# Swaps in a minibinder against a DUF1905 protein

The starting design is a 64-residue minibinder modelled against a DUF1905 domain-containing protein from Aureicoccus marinus. All structures here are computed, and every gain or loss in binding is a prediction that no measurement has confirmed.

Target: MTYQFSGKVWKSGENAGWVFVSLPKDIAKEIRKTLQWQEEGWGRMKATAITKHKEWETAIWFDKKQDTYLLPLKAEIRKKAQIELGDIIEVEVKL

Starting design: QSEEEIIAALAEIAKEKIKEKGKDVSEYVLNFAEFDKEEGVALLVYANKKENLLFYLPASALNQ

Modelled complex:
Amino acid sequence: MTYQFSGKVWKSGENAGWVFVSLPKDIAKEIRKTLQWQEEGWGRMKATAITKHKEWETAIWFDKKQDTYLLPLKAEIRKKAQIELGDIIEVEVKL
Amino acid sequence: QSEEEIIAALAEIAKEKIKEKGKDVSEYVLNFAEFDKEEGVALLVYANKKENLLFYLPASALNQ
Repeated sequence: MTYQFSGKVWKSGENAGWVFVSLPKDIAKEIRKTLQWQEEGWGRMKATAITKHKEWETAIWFDKKQDTYLLPLKAEIRKKAQIELGDIIEVEVKL
Repeated sequence: QSEEEIIAALAEIAKEKIKEKGKDVSEYVLNFAEFDKEEGVALLVYANKKENLLFYLPASALNQ
């Protein structure tokens, strides 16, 4: 399944943290309704992410606090795709 | 020195933090772990059927 969305880049944590984009809640509901059975025994979904023509293998997890899935953006990807905190990026996620 | 070794060591610290929260460590499985060399921080996600617990741990946490 392939999902396309725009999301704002944000950082979790005040001191040490990780950079994410959140999936829109309507997409998260769709994923939970139709694909939750694909969650591995560790509670994650493997994903292929694409932004600004850069593609990488990653995972998403449902976060209770935000009531949606979080997609991590490690520094290597942000450097290659020239992504900064606060940017709005177009993202494609393949599950 | 390898990312795998750093992650494994930080995962043990994260288990201690789960225990400190009064939770049963055996209920959780490490479901994601990555180390960001640029930030010097690991993201570790422990999950059970109810929740994901996210831990952001710097490599410096392995120093005394």

The binder lays three strands across an aromatic patch formed by the target's Trp18, Phe20 and Trp61. On one side, binder Val29 and Asn31 meet the target's loop residue Trp42. On the other, binder Glu38 and Glu39 form salt bridges with Lys79 and Arg78 in a target helix. Each design below carries one swap and is compared with the parent, the best design so far.

## Phe32 to Ile

This design is far inferior to the parent by the score. In the binder's first strand, Phe32 rests against target Ala59 and Trp61. Isoleucine is also hydrophobic, but its short, branched side chain probably cannot replace a flat ring against tryptophan. No reliable binding pose emerges.

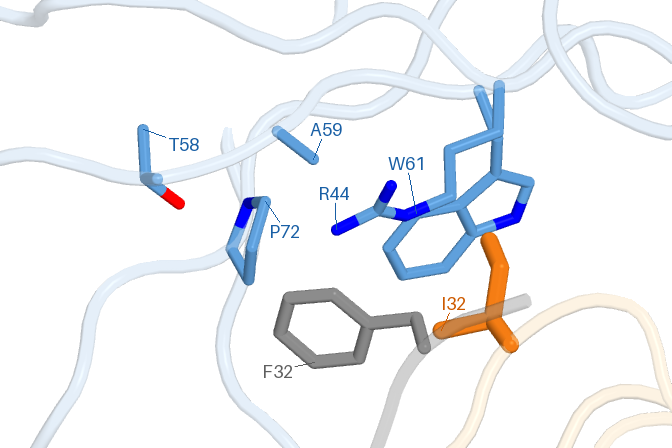
Phe32 to Ile near target Ala59, Trp61 and Pro72, with the old side chain gray, the new one orange and target residues blue. The close-ups each come from a single predicted structure, whose polar contacts are dashed; some don't hold up in repeat predictions, and the text doesn't count them.

## Asn52 to Asp

The score is essentially unchanged. Asn52, in the binder's third strand, touches target Trp61 and hydrogen-bonds to the Phe62 backbone. Aspartate instead bonds to the backbone of target Lys64 and forms a salt bridge with its side chain, while binder Ala47 and Lys49 reach target Trp42. The new charge also lies near target Asp63, whose repulsion may cancel the gains. The parent keeps Asn52.

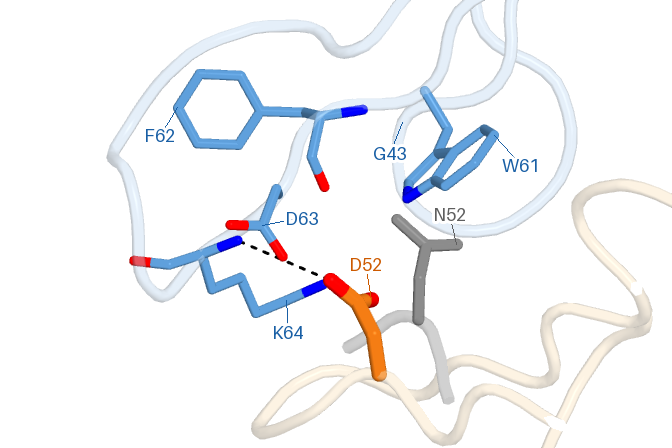
Asn52 to Asp beside target Trp61, Phe62, Asp63 and Lys64.

## Glu34 to Gln

By the score, glutamine is inferior. Binder Glu34 lies in the first strand against target Trp18, and the variant cannot be placed with confidence. Glutamine keeps the shape and removes the charge, so the charge may matter, although the Trp18 contact does not explain why.

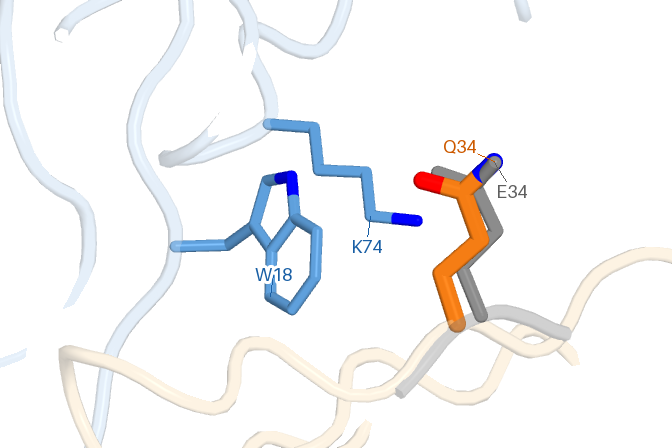
Glu34 to Gln with target Trp18 and Lys74.

## Phe32 to Leu

Leucine scores as inferior to the parent, though less severely than isoleucine. It too leaves the pose uncertain. Both swaps remove the binder's ring from target Ala59 and Trp61, suggesting that hydrophobicity alone is not enough here.

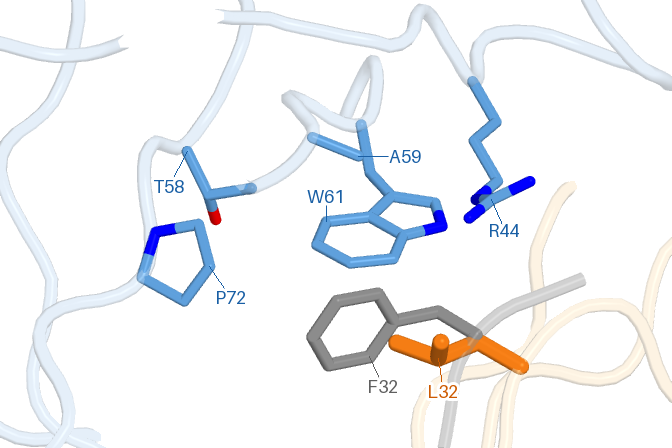
Phe32 to Leu near target Ala59, Trp61 and Pro72.

## Leu43 to Pro

The result is far inferior by the score, with no dependable model of the complex. From the binder's second strand, Leu43 touches target Trp18, Phe20 and Trp61 at once. Proline has less reach and lacks the backbone NH used in strand pairing, so it probably harms both the packing and the sheet.

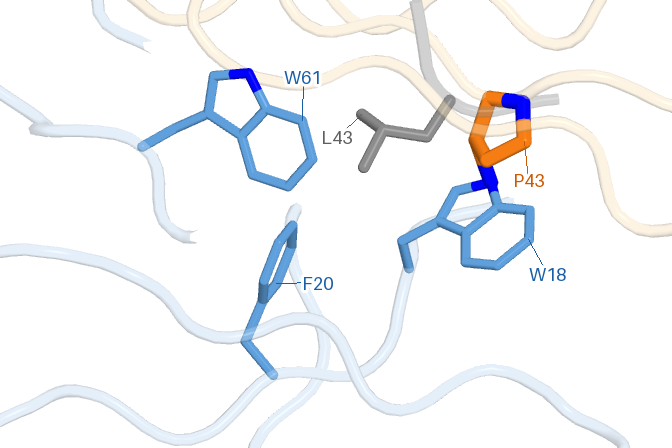
Leu43 to Pro at target Trp18, Phe20 and Trp61.

## Ala42 to Val

Valine gives an inferior score and an unresolved pose. Binder Ala42, in the second strand, only grazes target Trp18. The added bulk might crowd the binder's own fold, but so faint a contact leaves the cause open.

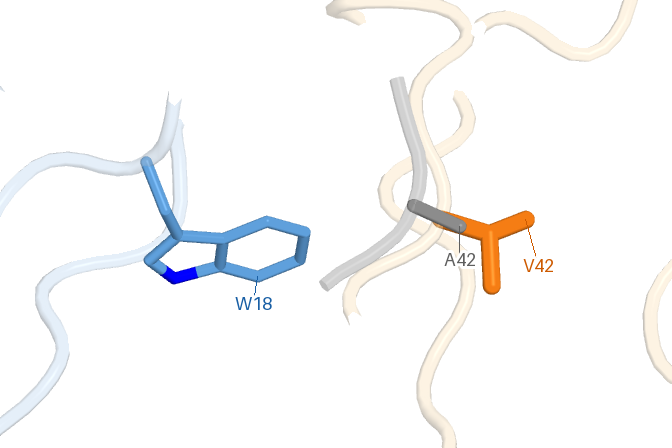
Ala42 to Val near target Trp18.

## Asn52 to Phe

The score marks this design as far inferior. Phenylalanine cannot make the side-chain hydrogen bond that binder Asn52 offers the target's Phe62 backbone, and no convincing pose is found. Since aspartate is tolerated, the position seems to suit a small polar group that can bond to the target's backbone.

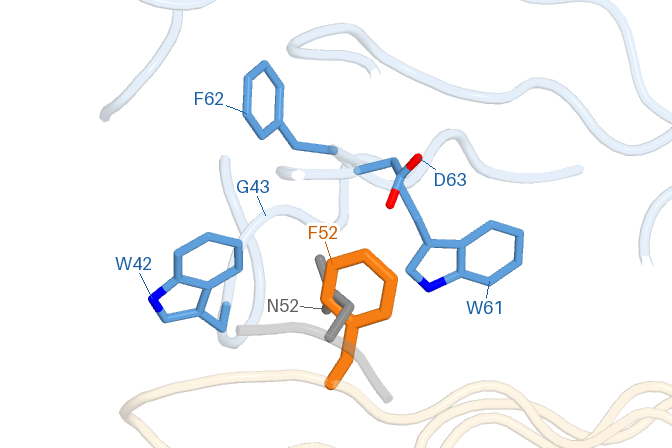
Asn52 to Phe beside target Trp61, Phe62 and Asp63.

## Lys50 to Arg

Arginine is inferior to lysine by the score. Lys50 sits in a binder loop and has only marginal contact with target Lys64. The swap preserves the positive charge, yet the variant's placement is doubtful, and the contacts offer no explanation.

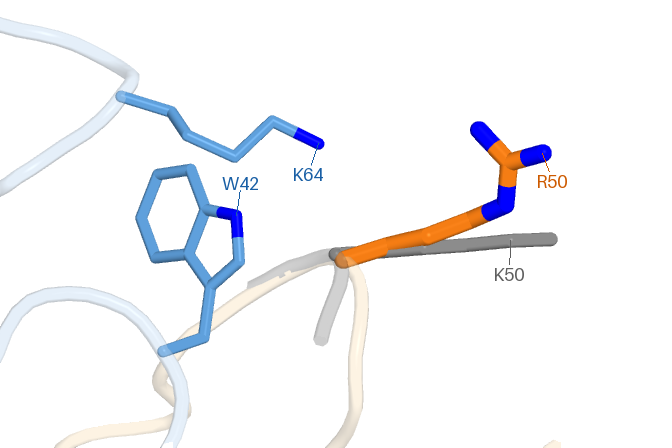
Lys50 to Arg near target Trp42 and Lys64.

## Leu30 to Glu

This design is superior by the score and becomes the parent. In the binder's first strand, Leu30 skims target Trp42, whereas Glu30 skims Arg44. Opposite charges may help, but no salt bridge appears.

The surrounding contacts also shift. Binder Val29 gains target Gly41, binder Phe32 trades Ala59 for Trp18, and the binder's Asn48 backbone bonds to target Lys64. Binder Leu43 and Tyr56 lose touch with target Trp61 and Phe20, respectively. The predicted benefit may therefore be indirect.

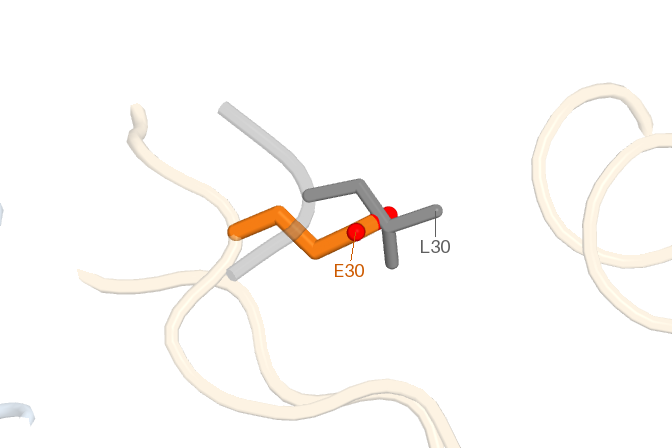
Leu30 to Glu, with no target residue close enough to be drawn.

## Glu39 to Asp

Against the new parent, aspartate is far inferior by the score. Glu39 extends from a binder loop to form a salt bridge with target Arg78. Aspartate carries the same charge on a side chain one carbon shorter and may fall short of the arginine, though the pose is too uncertain to check.

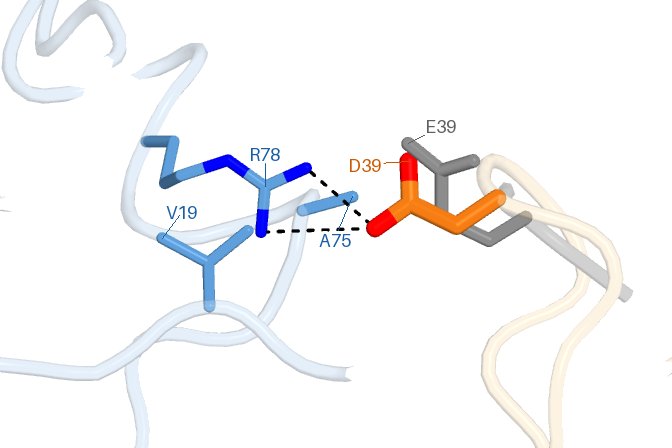
Glu39 to Asp near target Ala75 and Arg78.

## Asn48 to Ala

The swap yields a far inferior score and no trustworthy pose. Binder Asn48, in the second strand, bonds to target Lys64 through its backbone, which alanine retains. That contact alone cannot explain the drop. The asparagine side chain may help shape the adjoining binder loop.

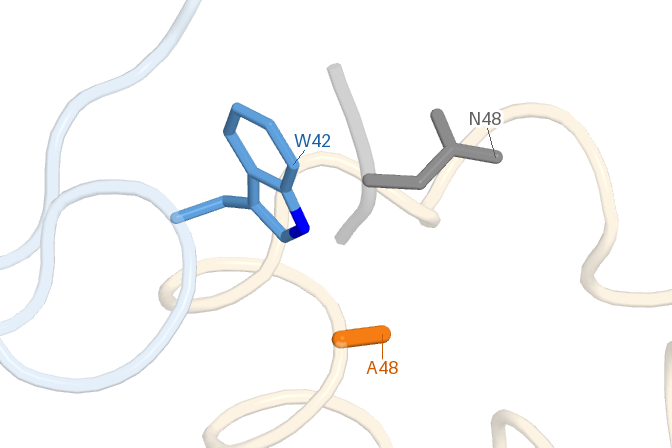
Asn48 to Ala near target Trp42, with the variant laid onto the earlier design's pose.

## Phe32 to Leu, with Glu30 in place

On this parent, leucine is far inferior by the score. The binder's Phe32 ring now touches target Trp18, Trp61 and Pro72, and the variant again fails to settle into a clear pose. The larger penalty is consistent with the ring now bridging two tryptophans.

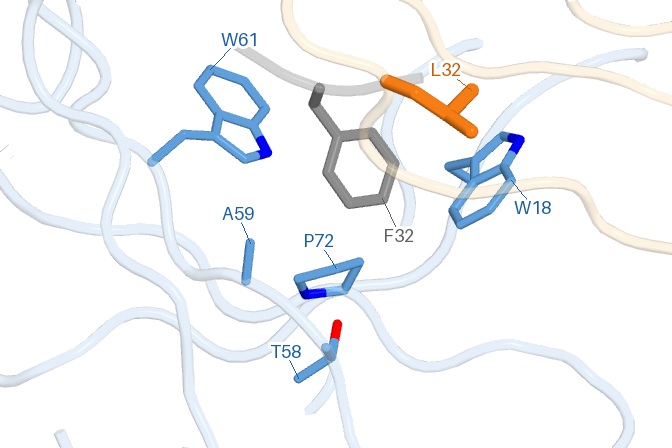
Phe32 to Leu among target Trp18, Trp61 and Pro72, superimposed on the earlier design's pose.

## Val41 to Trp

Tryptophan proves far inferior by the score. In the binder's second strand, Val41 fits against target Ala16 and bonds through its backbone to Trp18. Such a close approach probably leaves little room for an indole ring, and the variant has no reliable placement.

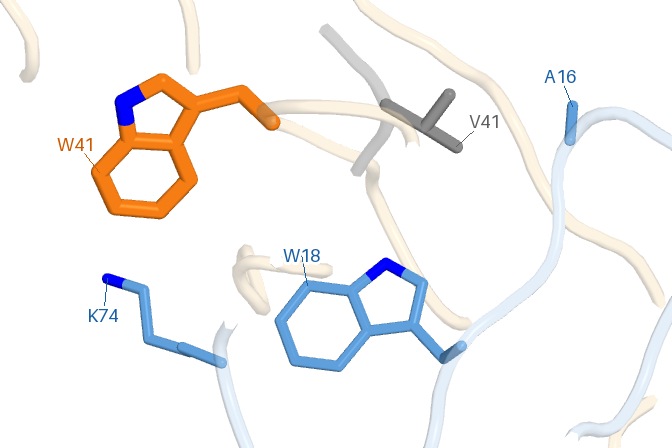
Val41 to Trp near target Ala16 and Trp18, shown on the earlier design's pose.

## Val45 to Leu

By the score, this design is inferior. Leucine keeps the contact that Val45 makes from the binder's second strand to target Trp61, and binder Leu43 regains that ring. However, binder Phe32 loses target Trp18, and binder Asn48 and Asn52 lose hydrogen bonds to target Lys64. The longer side chain seems to shift the sheet at its neighbors' expense.

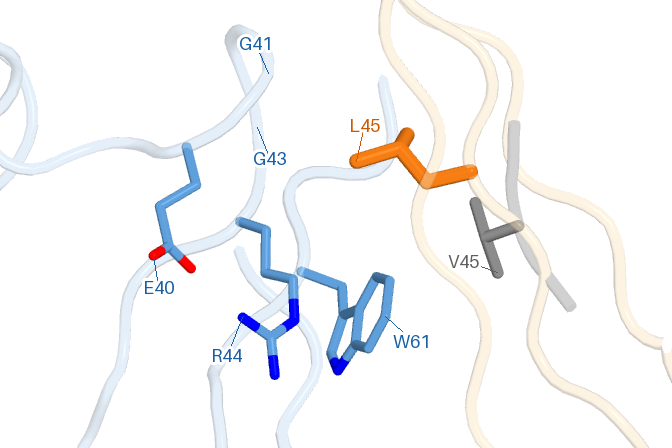
Val45 to Leu near target Arg44 and Trp61.

## Leu54 to Tyr

Tyrosine is superior by the score and joins Glu30 in the parent. Leu54, in the binder's third strand, touches only target Trp61. Tyr54 lies against target Trp61, Asp63 and Leu70 and hydrogen-bonds to the first two, while binder Leu43 recovers its Trp61 contact. A ring tipped with a hydroxyl appears well matched to this spot, where nonpolar surface meets polar groups.

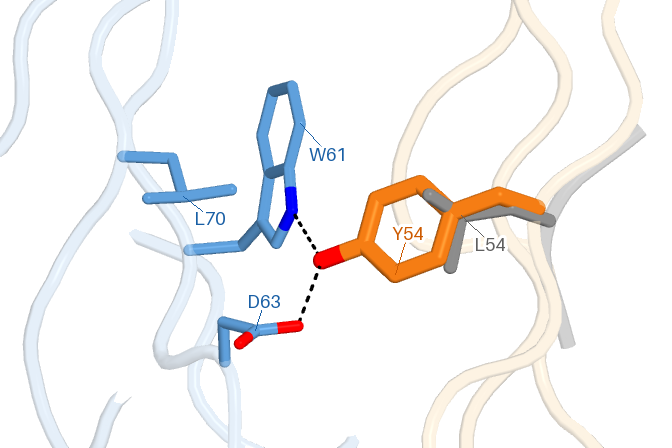
Leu54 to Tyr with target Trp61, Asp63 and Leu70.

## Ala47 to Trp

The design comes out inferior by the score. Ala47, in the binder's second strand, just brushes target Trp42. Tryptophan presses against that residue and bonds to its backbone, and the binder's Lys49 backbone gains a bond to target Lys64. Across the interface, though, binder Asp36 and Glu38 lose target Lys74 and Glu76, and binder Val41 loses its backbone bond to target Trp18. Bulk at one edge may lift the other.

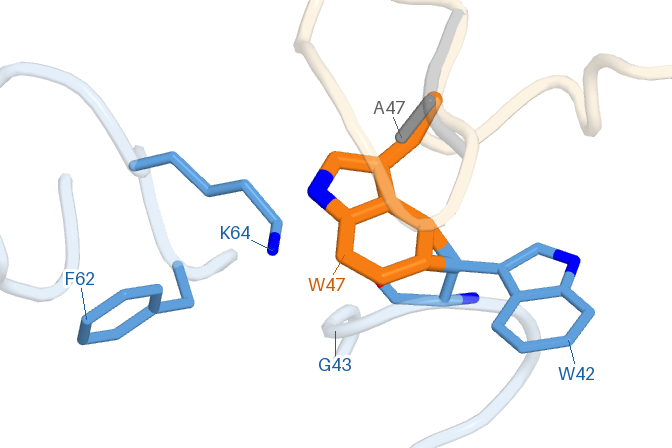
Ala47 to Trp near target Trp42, Phe62 and Lys64.

## Val45 to Glu

Glutamate is far inferior to valine by the score, and its pose remains undetermined. The swap would put a charge where binder Val45 covers target Trp61, and burying a carboxylate is usually costly. Together with the leucine result, this points to a compact, nonpolar side chain.

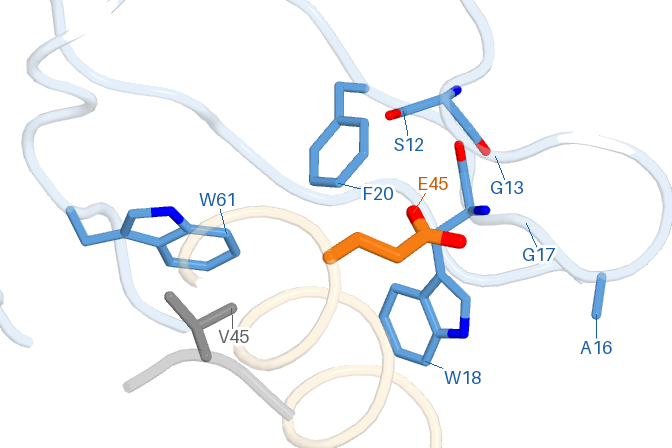
Val45 to Glu with target Trp18, Phe20 and Trp61, overlaid on the earlier design's pose.

## Ala47 to Gly

The score rates glycine as superior, and the swap is kept. Like alanine, binder Gly47 makes only faint contact with target Trp42, while binder Asn31 moves from target Arg44 to Trp61. Extra room or backbone flexibility may let the sheet settle. That would fit the poorer result with tryptophan, though the contacts do not establish it.

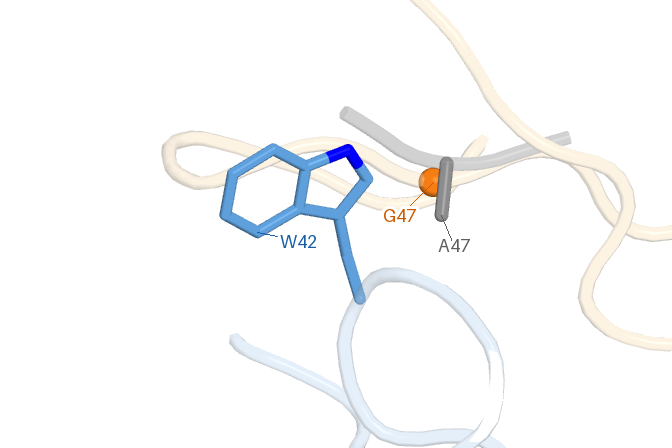
Ala47 to Gly beside target Trp42.

## The final design

The best design carries Leu30 to Glu, Leu54 to Tyr and Ala47 to Gly. It is far superior to the start by the score, and its interface is predicted with confidence.

Final design: QSEEEIIAALAEIAKEKIKEKGKDVSEYVENFAEFDKEEGVALLVYGNKKENLYFYLPASALNQ

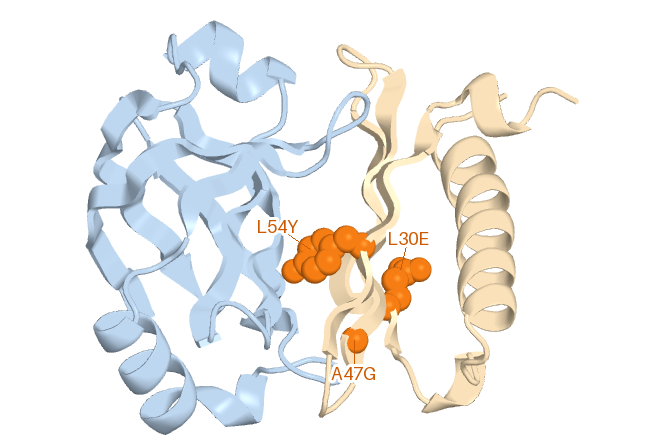
The whole final complex, with the target pale blue, the binder pale orange and side chains that differ from the start as orange spheres.

## What this target wants from a binder

The predictions favor close nonpolar packing over the target's Trp18, Phe20 and Trp61, supplied by an aromatic ring at binder position 32, leucine at 43 and compact valine at 45. Tyrosine at 54 extends this core with hydrogen bonds to target Trp61 and Asp63. Binder Tyr56 bonds to target Ser12 and binder Asn31 to the Trp42 backbone, though neither is tested by a swap.

Around the core, the predictions favor a small polar residue at binder position 52 for the target's backbone at Phe62 and Lys64, and a full-length glutamate at 39 for target Arg78, alongside the Glu38 salt bridge to Lys79. Glu30, Glu34, Gly47, Asn48 and Lys50 in the binder are also preferred over the alternatives tried, for less clear reasons.

The swaps to avoid are those that remove the ring at binder position 32, put proline at 43 or a charge at 45, shorten the acid at 39, or add bulk at 41, 42, 45, 47 or 52. Even when a larger side chain adds contacts locally, the modelled interface can lose more elsewhere.